Client: Which surface does this minibinder cover? The target is a phage protein of the N4 Gp49/phage Sf6 gene 66 family, from Pseudomonadota.

Target sequence: MTNESEIEAEIQATGKTAPRLTPDAIDATIVSEMYHVFPGTTLTICALTLRNGYIVTGESAAASPENFDANIGRKIARDNARNKIWGLEGYLLRERLSQV

Starting binder: GGLSPAARAEAEQLLRDFRTFAQSFVEEARSTDSEGRIQNKVNLLEEAVRAEAGEPEAHQIFQDALDAVRRRLAEVRQ

In silico complex, binder last:
């Protein structure tokens, strides 16, 4: 079983041959955040506006009202929106490196 | 009373954010053939429509998105 060795090799290759995205770099792309909880629901939405004007969105909902927590709802909605930034920035980084 | 210029600008920004969010729901529903994922978007949009029933512009935004996602669901079920 070589999973640990493969994981470590991928980390080393990423760290040695190409810049990698960091949480700080992703967070630096965000210039504003909007949250809204729809009244009478467990639905929370988040919109993150990026430095270039692009907007990513995310949402959360609890399965039942008694499990709803506004702070947790905002965190999940934000994480779902933020995860889209990782994908977008990862694509852009690969695109820039492929054009060398 | 009436809305101050700052409060009006915030309300208009909220509506723009709602349009962006509703569009992303429609796009996500169109990007999959999963009835379950599309039905989840229907359920969430129904909640937003009910919650915004007293806000005509917001309600229309989410109702239009709901109608679009329901059409997508019907397409997948064929």

Consultant: It covers a sheet bearing the target's hydrophobic M34, L43, I45 and I55 and polar H36, T57 and E59, along with F38 and T41 in a loop and K84 on a helix. All structures and outcomes here are predicted, not measured. Each mutant of the three-helix binder is compared with the parent sequence, meaning the best design so far.

Client: What does E47M do in helix 2?

Consultant: It scores far above the start and becomes the parent sequence. Glutamate touches target T41, while methionine also reaches target L43, probably a better match for a nonpolar chain. The gain comes although binder K41 loses its salt bridge to target E59.

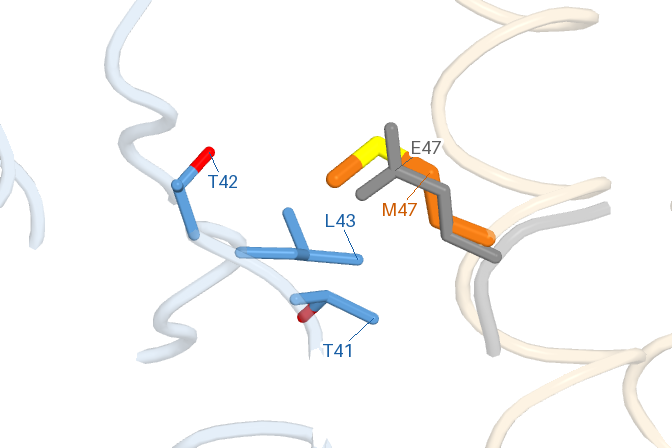
E47M beside target T41 and L43, with the old side chain gray, the new one orange and target residues blue. Dashes in these pictures mark polar contacts in a single prediction; the text goes by what most predictions agree on, which may be fewer bonds.

Client: And F21I/F25N, in helix 1?

Consultant: That scores far below the parent sequence. Isoleucine keeps target I45 and T57 but no longer reaches E59, and asparagine replaces packing against that glutamate with a hydrogen bond. Losing aromatic surface may be the cost.

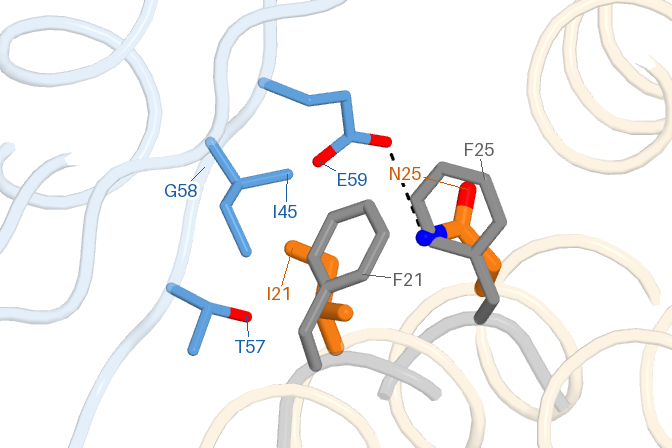
F21I/F25N with target I45, T57 and E59.

Client: What about F21W/F25R?

Consultant: It scores above the parent sequence, and both mutations carry forward. Tryptophan keeps phenylalanine's contacts, adds target L43 and hydrogen-bonds to target E59. Arginine trades packing for a salt bridge with that glutamate, though it lies near the target's positive K84. Binder L44 now meets E59 too. Either mutation could supply the gain.

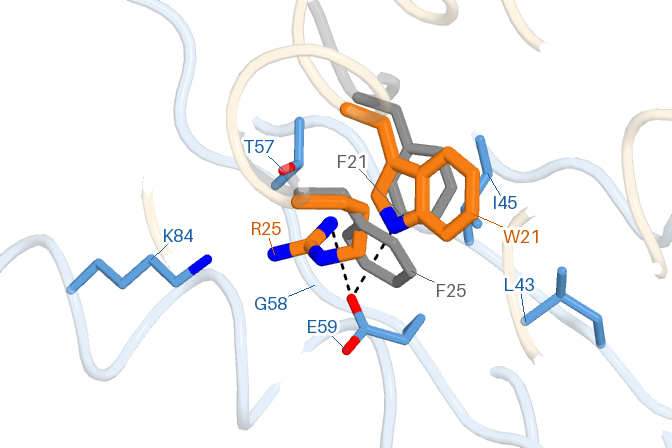
F21W/F25R with target L43, I45, T57, E59 and K84.

Client: How does L44K fare in helix 2?

Consultant: It scores far below the parent sequence. Leucine rests against target E59, so lysine might seem to offer a salt bridge, yet no reliable binding arrangement emerges. The position may need nonpolar bulk.

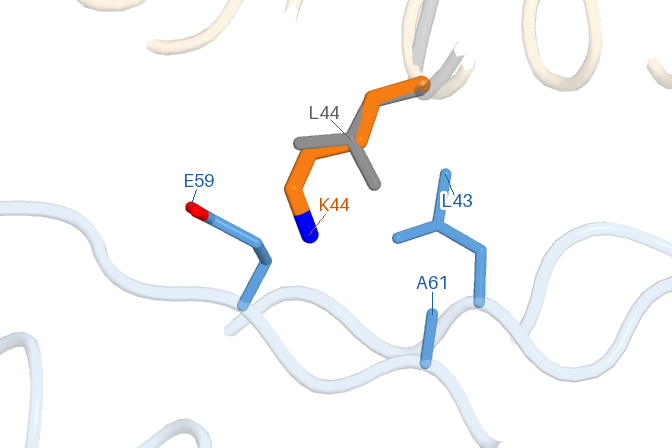
L44K laid onto the parent's pose, near target L43, E59 and A61.

Client: And F62L, in helix 3?

Consultant: This mutant scores far below the parent sequence. Phenylalanine meets target F38, whereas leucine finds no lasting contact. The binder shifts, separating its L14 from target M34 and loosening its W21 from target E59. The ring may help seat the whole binder.

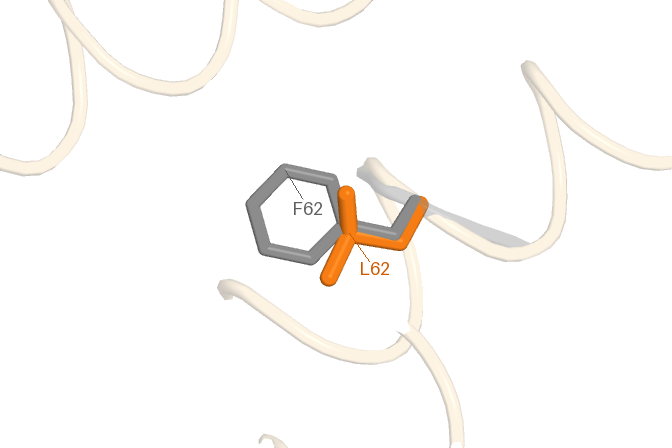
F62L, with the old binder laid onto the new pose and no target residue close enough to draw.

Client: What happens with L44S/F62Q?

Consultant: The pair scores far below the parent sequence. Polar side chains replace the hydrophobic ones against target E59 and F38, and the binder cannot be placed reliably. That agrees with the single mutations at both positions.

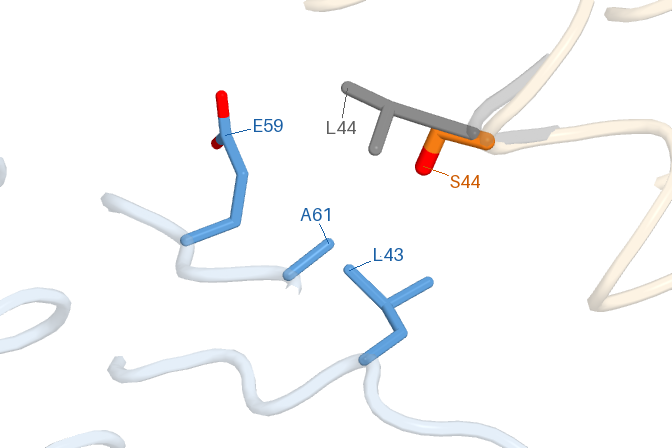
L44S laid onto the parent's pose, near target L43, E59 and A61.

Client: How about Q13L/A48W?

Consultant: It scores far below the parent sequence, with no dependable placement. Binder Q13, in helix 1, has no steady partner to lose, but A48, in helix 2, lies against target F38. Crowding by tryptophan is plausible, though not isolated.

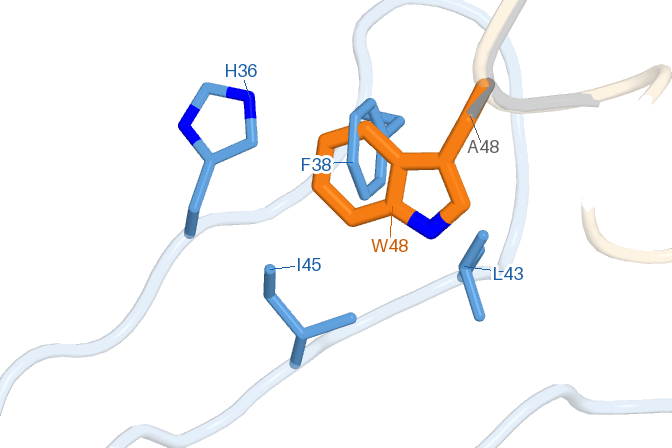
A48W laid onto the parent's pose, among target H36, F38, L43 and I45.

Client: What does T20A/W21F give?

Consultant: A score far below the parent sequence. Alanine keeps target I55 but loses T57, while phenylalanine gives up target L43 and the hydrogen bond to E59. Binder E52 also loses its hydrogen bond to target H36. These losses may add up.

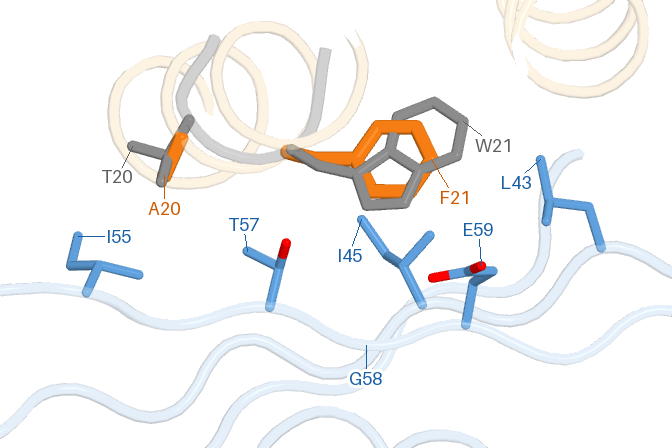
T20A/W21F with target L43, I45, I55, T57 and E59.

Client: And F18Y/W21F?

Consultant: That scores far below the parent sequence, and its placement is uncertain. Binder F18, in helix 1, sits against target H36 and I45, where an added hydroxyl may fit poorly. However, W21F also removes the donor to target E59, so neither takes the blame alone.

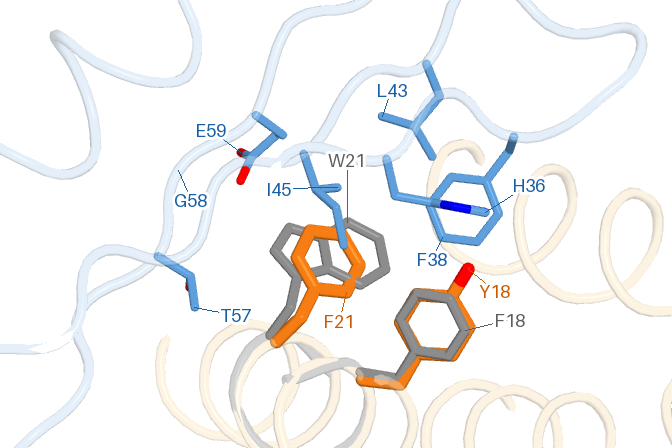
F18Y/W21F laid onto the parent's pose, near target H36, F38, I45 and E59.

Client: Where does L14Y/W21N land?

Consultant: It scores far below the parent sequence, without a convincing complex. Tyrosine enlarges a helix 1 side chain touching target M34, while asparagine is probably too small and polar to cover target L43 and I45 as tryptophan does.

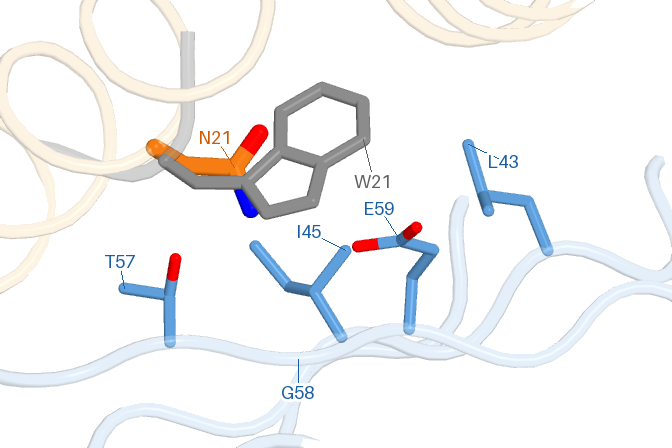
W21N laid onto the parent's pose, near target L43, I45, T57 and E59.

Client: What about D17I/R25L, in helix 1?

Consultant: It scores above the parent sequence and takes its place. Isoleucine touches target M34 and A47 as aspartate does, but presumably suits that nonpolar patch better. Leucine only grazes target E59, giving up both the salt bridge and the like charge near target K84. Binder Q13 now reaches target M34, L14 moves from there to target H36, and W21 adds target F38. The two mutations' effects cannot be separated.

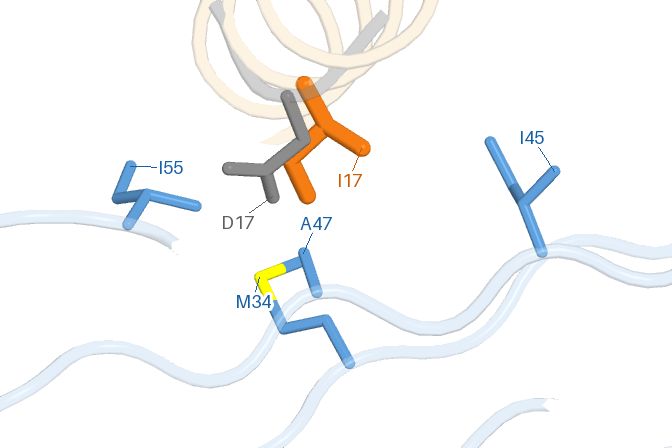
D17I with target M34, I45, A47 and I55.

Client: How does F18V/T20F compare?

Consultant: It scores below the parent sequence. Valine loses target F38 and scarcely reaches H36 and I45, while the new phenylalanine keeps target I55 but not T57. Bulk at position 20 apparently cannot replace the ring at 18.

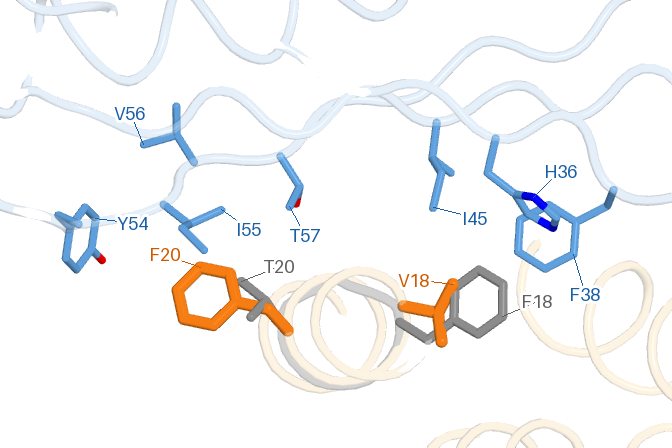
F18V/T20F with target H36, F38, I45, I55 and T57.

Client: And A51I, in helix 2?

Consultant: Its score falls far below the parent sequence. Isoleucine keeps alanine's contact with target F38 and adds T41, but binder E52 loses its hold on target H36 and F38. The larger side chain may disturb a close fit against the loop.

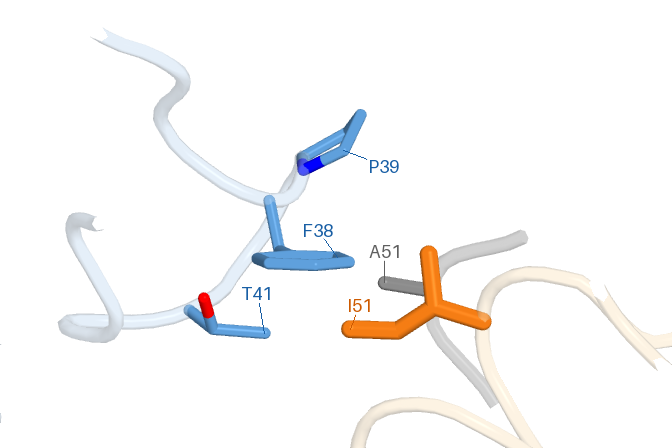
A51I beside target F38, P39 and T41.

Client: What comes of L44G/A51M?

Consultant: The mutant scores far below the parent sequence. Glycine loses target E59 and just brushes L43. Methionine extends beyond target F38 to P39 and T41, and binder E52 loses its hydrogen bond to target H36. Crowding could contribute, as could glycine's tendency to destabilize helices.

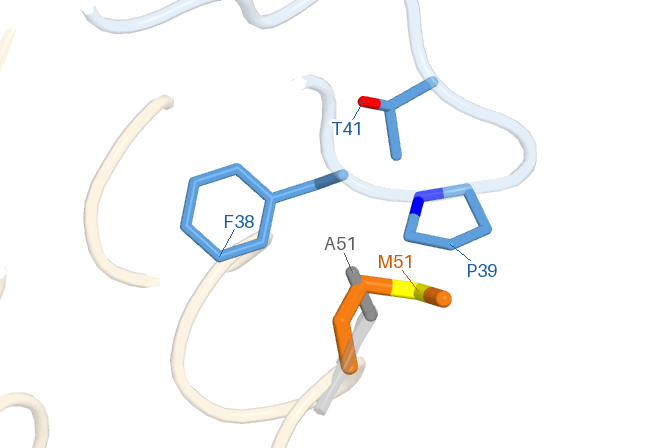
A51M beside target F38, P39 and T41.

Client: And T20L/E52N?

Consultant: It scores about level with the parent sequence, which stays. Leucine keeps target I55 but loses T57. Asparagine drops the hydrogen bond to target H36 and hardly meets F38. That bond therefore seems dispensable, and its loss alone is unlikely to explain the earlier drops.

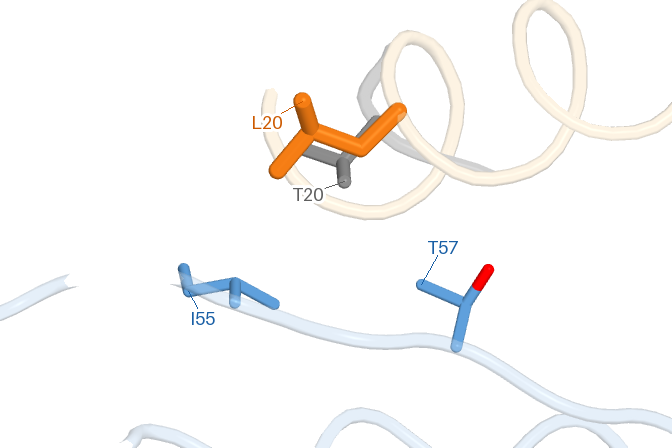
T20L with target I55 and T57.

Client: How does W21F/S24E do?

Consultant: It scores about the same, so neither mutation is kept. Phenylalanine retains tryptophan's packing partners without the hydrogen bond to target E59. Glutamate, like serine, hydrogen-bonds to target T57, and adds packing there, a backbone hydrogen bond and a salt bridge to target K84. These might offset a loss at position 21.

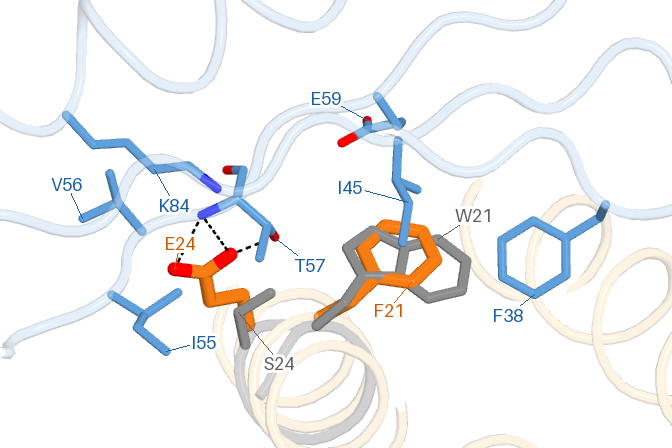
W21F/S24E with target F38, I45, T57, E59 and K84.

Client: What about L14R/W21F?

Consultant: Its score roughly matches the parent sequence, which is retained. Arginine loses leucine's contact with target H36, and binder S24 loses its bond to target T57. Phenylalanine again preserves the packing, suggesting that in this background the ring matters more than tryptophan's hydrogen bond.

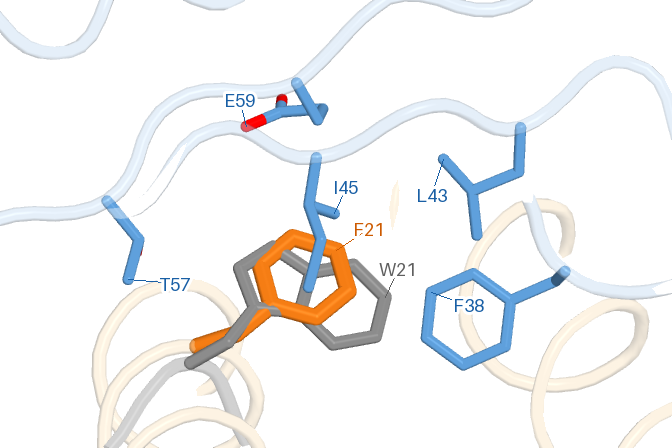
W21F with target F38, L43, I45, T57 and E59.

Client: And R30E/A48L?

Consultant: That scores far below the parent sequence. Position 30, in helix 1, has no stable target contact either way. Leucine adds target L43 to alanine's contact with F38, but binder F18 loses target I45, and binder T20 and S24 lose target T57. Bulk at 48 may lever helix 1 away.

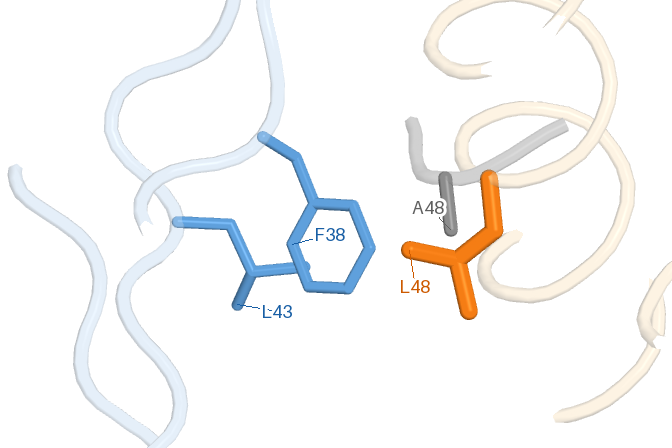
A48L beside target F38 and L43.

Client: What does F62A do?

Consultant: It scores below the parent sequence. Alanine loses the contact with target F38, and binder W21 stops packing against target E59, again suggesting that the ring steadies the interface. The contacts don't explain why leucine, in an earlier parent, costs more.

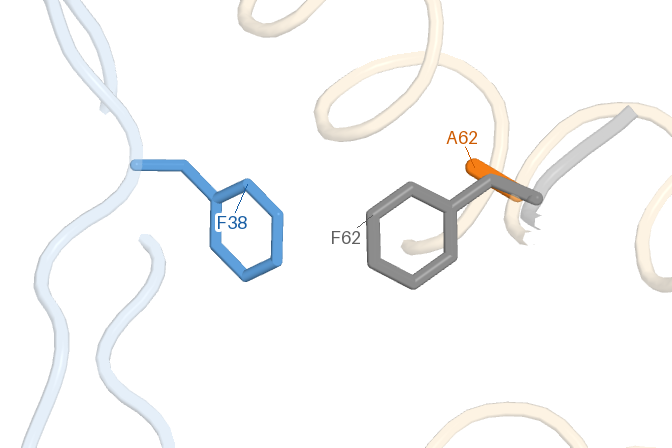
F62A with target F38.

Client: Which design is best overall?

Consultant: The one carrying D17I/F21W/F25L/E47M, which scores far above the start and has a confidently predicted interface: GGLSPAARAEAEQLLRIFRTWAQSLVEEARSTDSEGRIQNKVNLLEMAVRAEAGEPEAHQIFQDALDAVRRRLAEVRQ

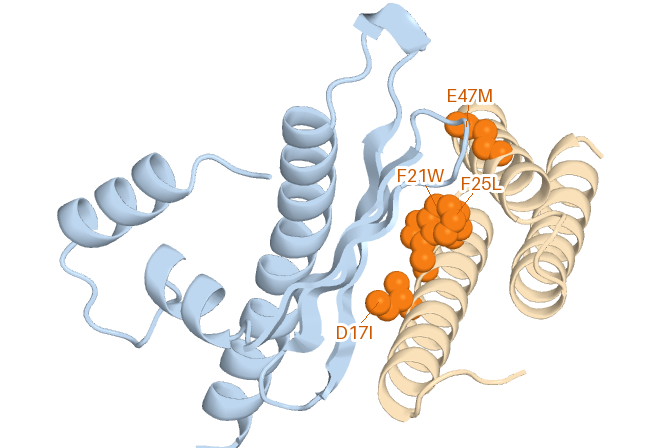
The final complex, with the target pale blue, the binder pale orange and side chains that differ from the start as orange spheres.

Client: So what does this target want from a binder?

Consultant: The predictions favor hydrophobic coverage of the sheet and a close fit around target F38. Aromatic binder residues appear central: F18 against target H36, F38 and I45, W21 across target L43, I45, T57 and E59, and F62 against target F38. Phenylalanine can serve at 21 in some combinations.

They also favor methionine at binder position 47, leucine at 44 and, as a pair, isoleucine at 17 and leucine at 25. Binder S24, E28 and E52 supply polar contacts to target T57, K84 and H36 respectively, though those from 24 and 52 look replaceable.

The changes to avoid are small or nonaromatic residues at 18, 21 and 62, lysine, serine or glycine at 44, and bulky replacements for alanine at 48 and 51, where extra contacts come with losses elsewhere.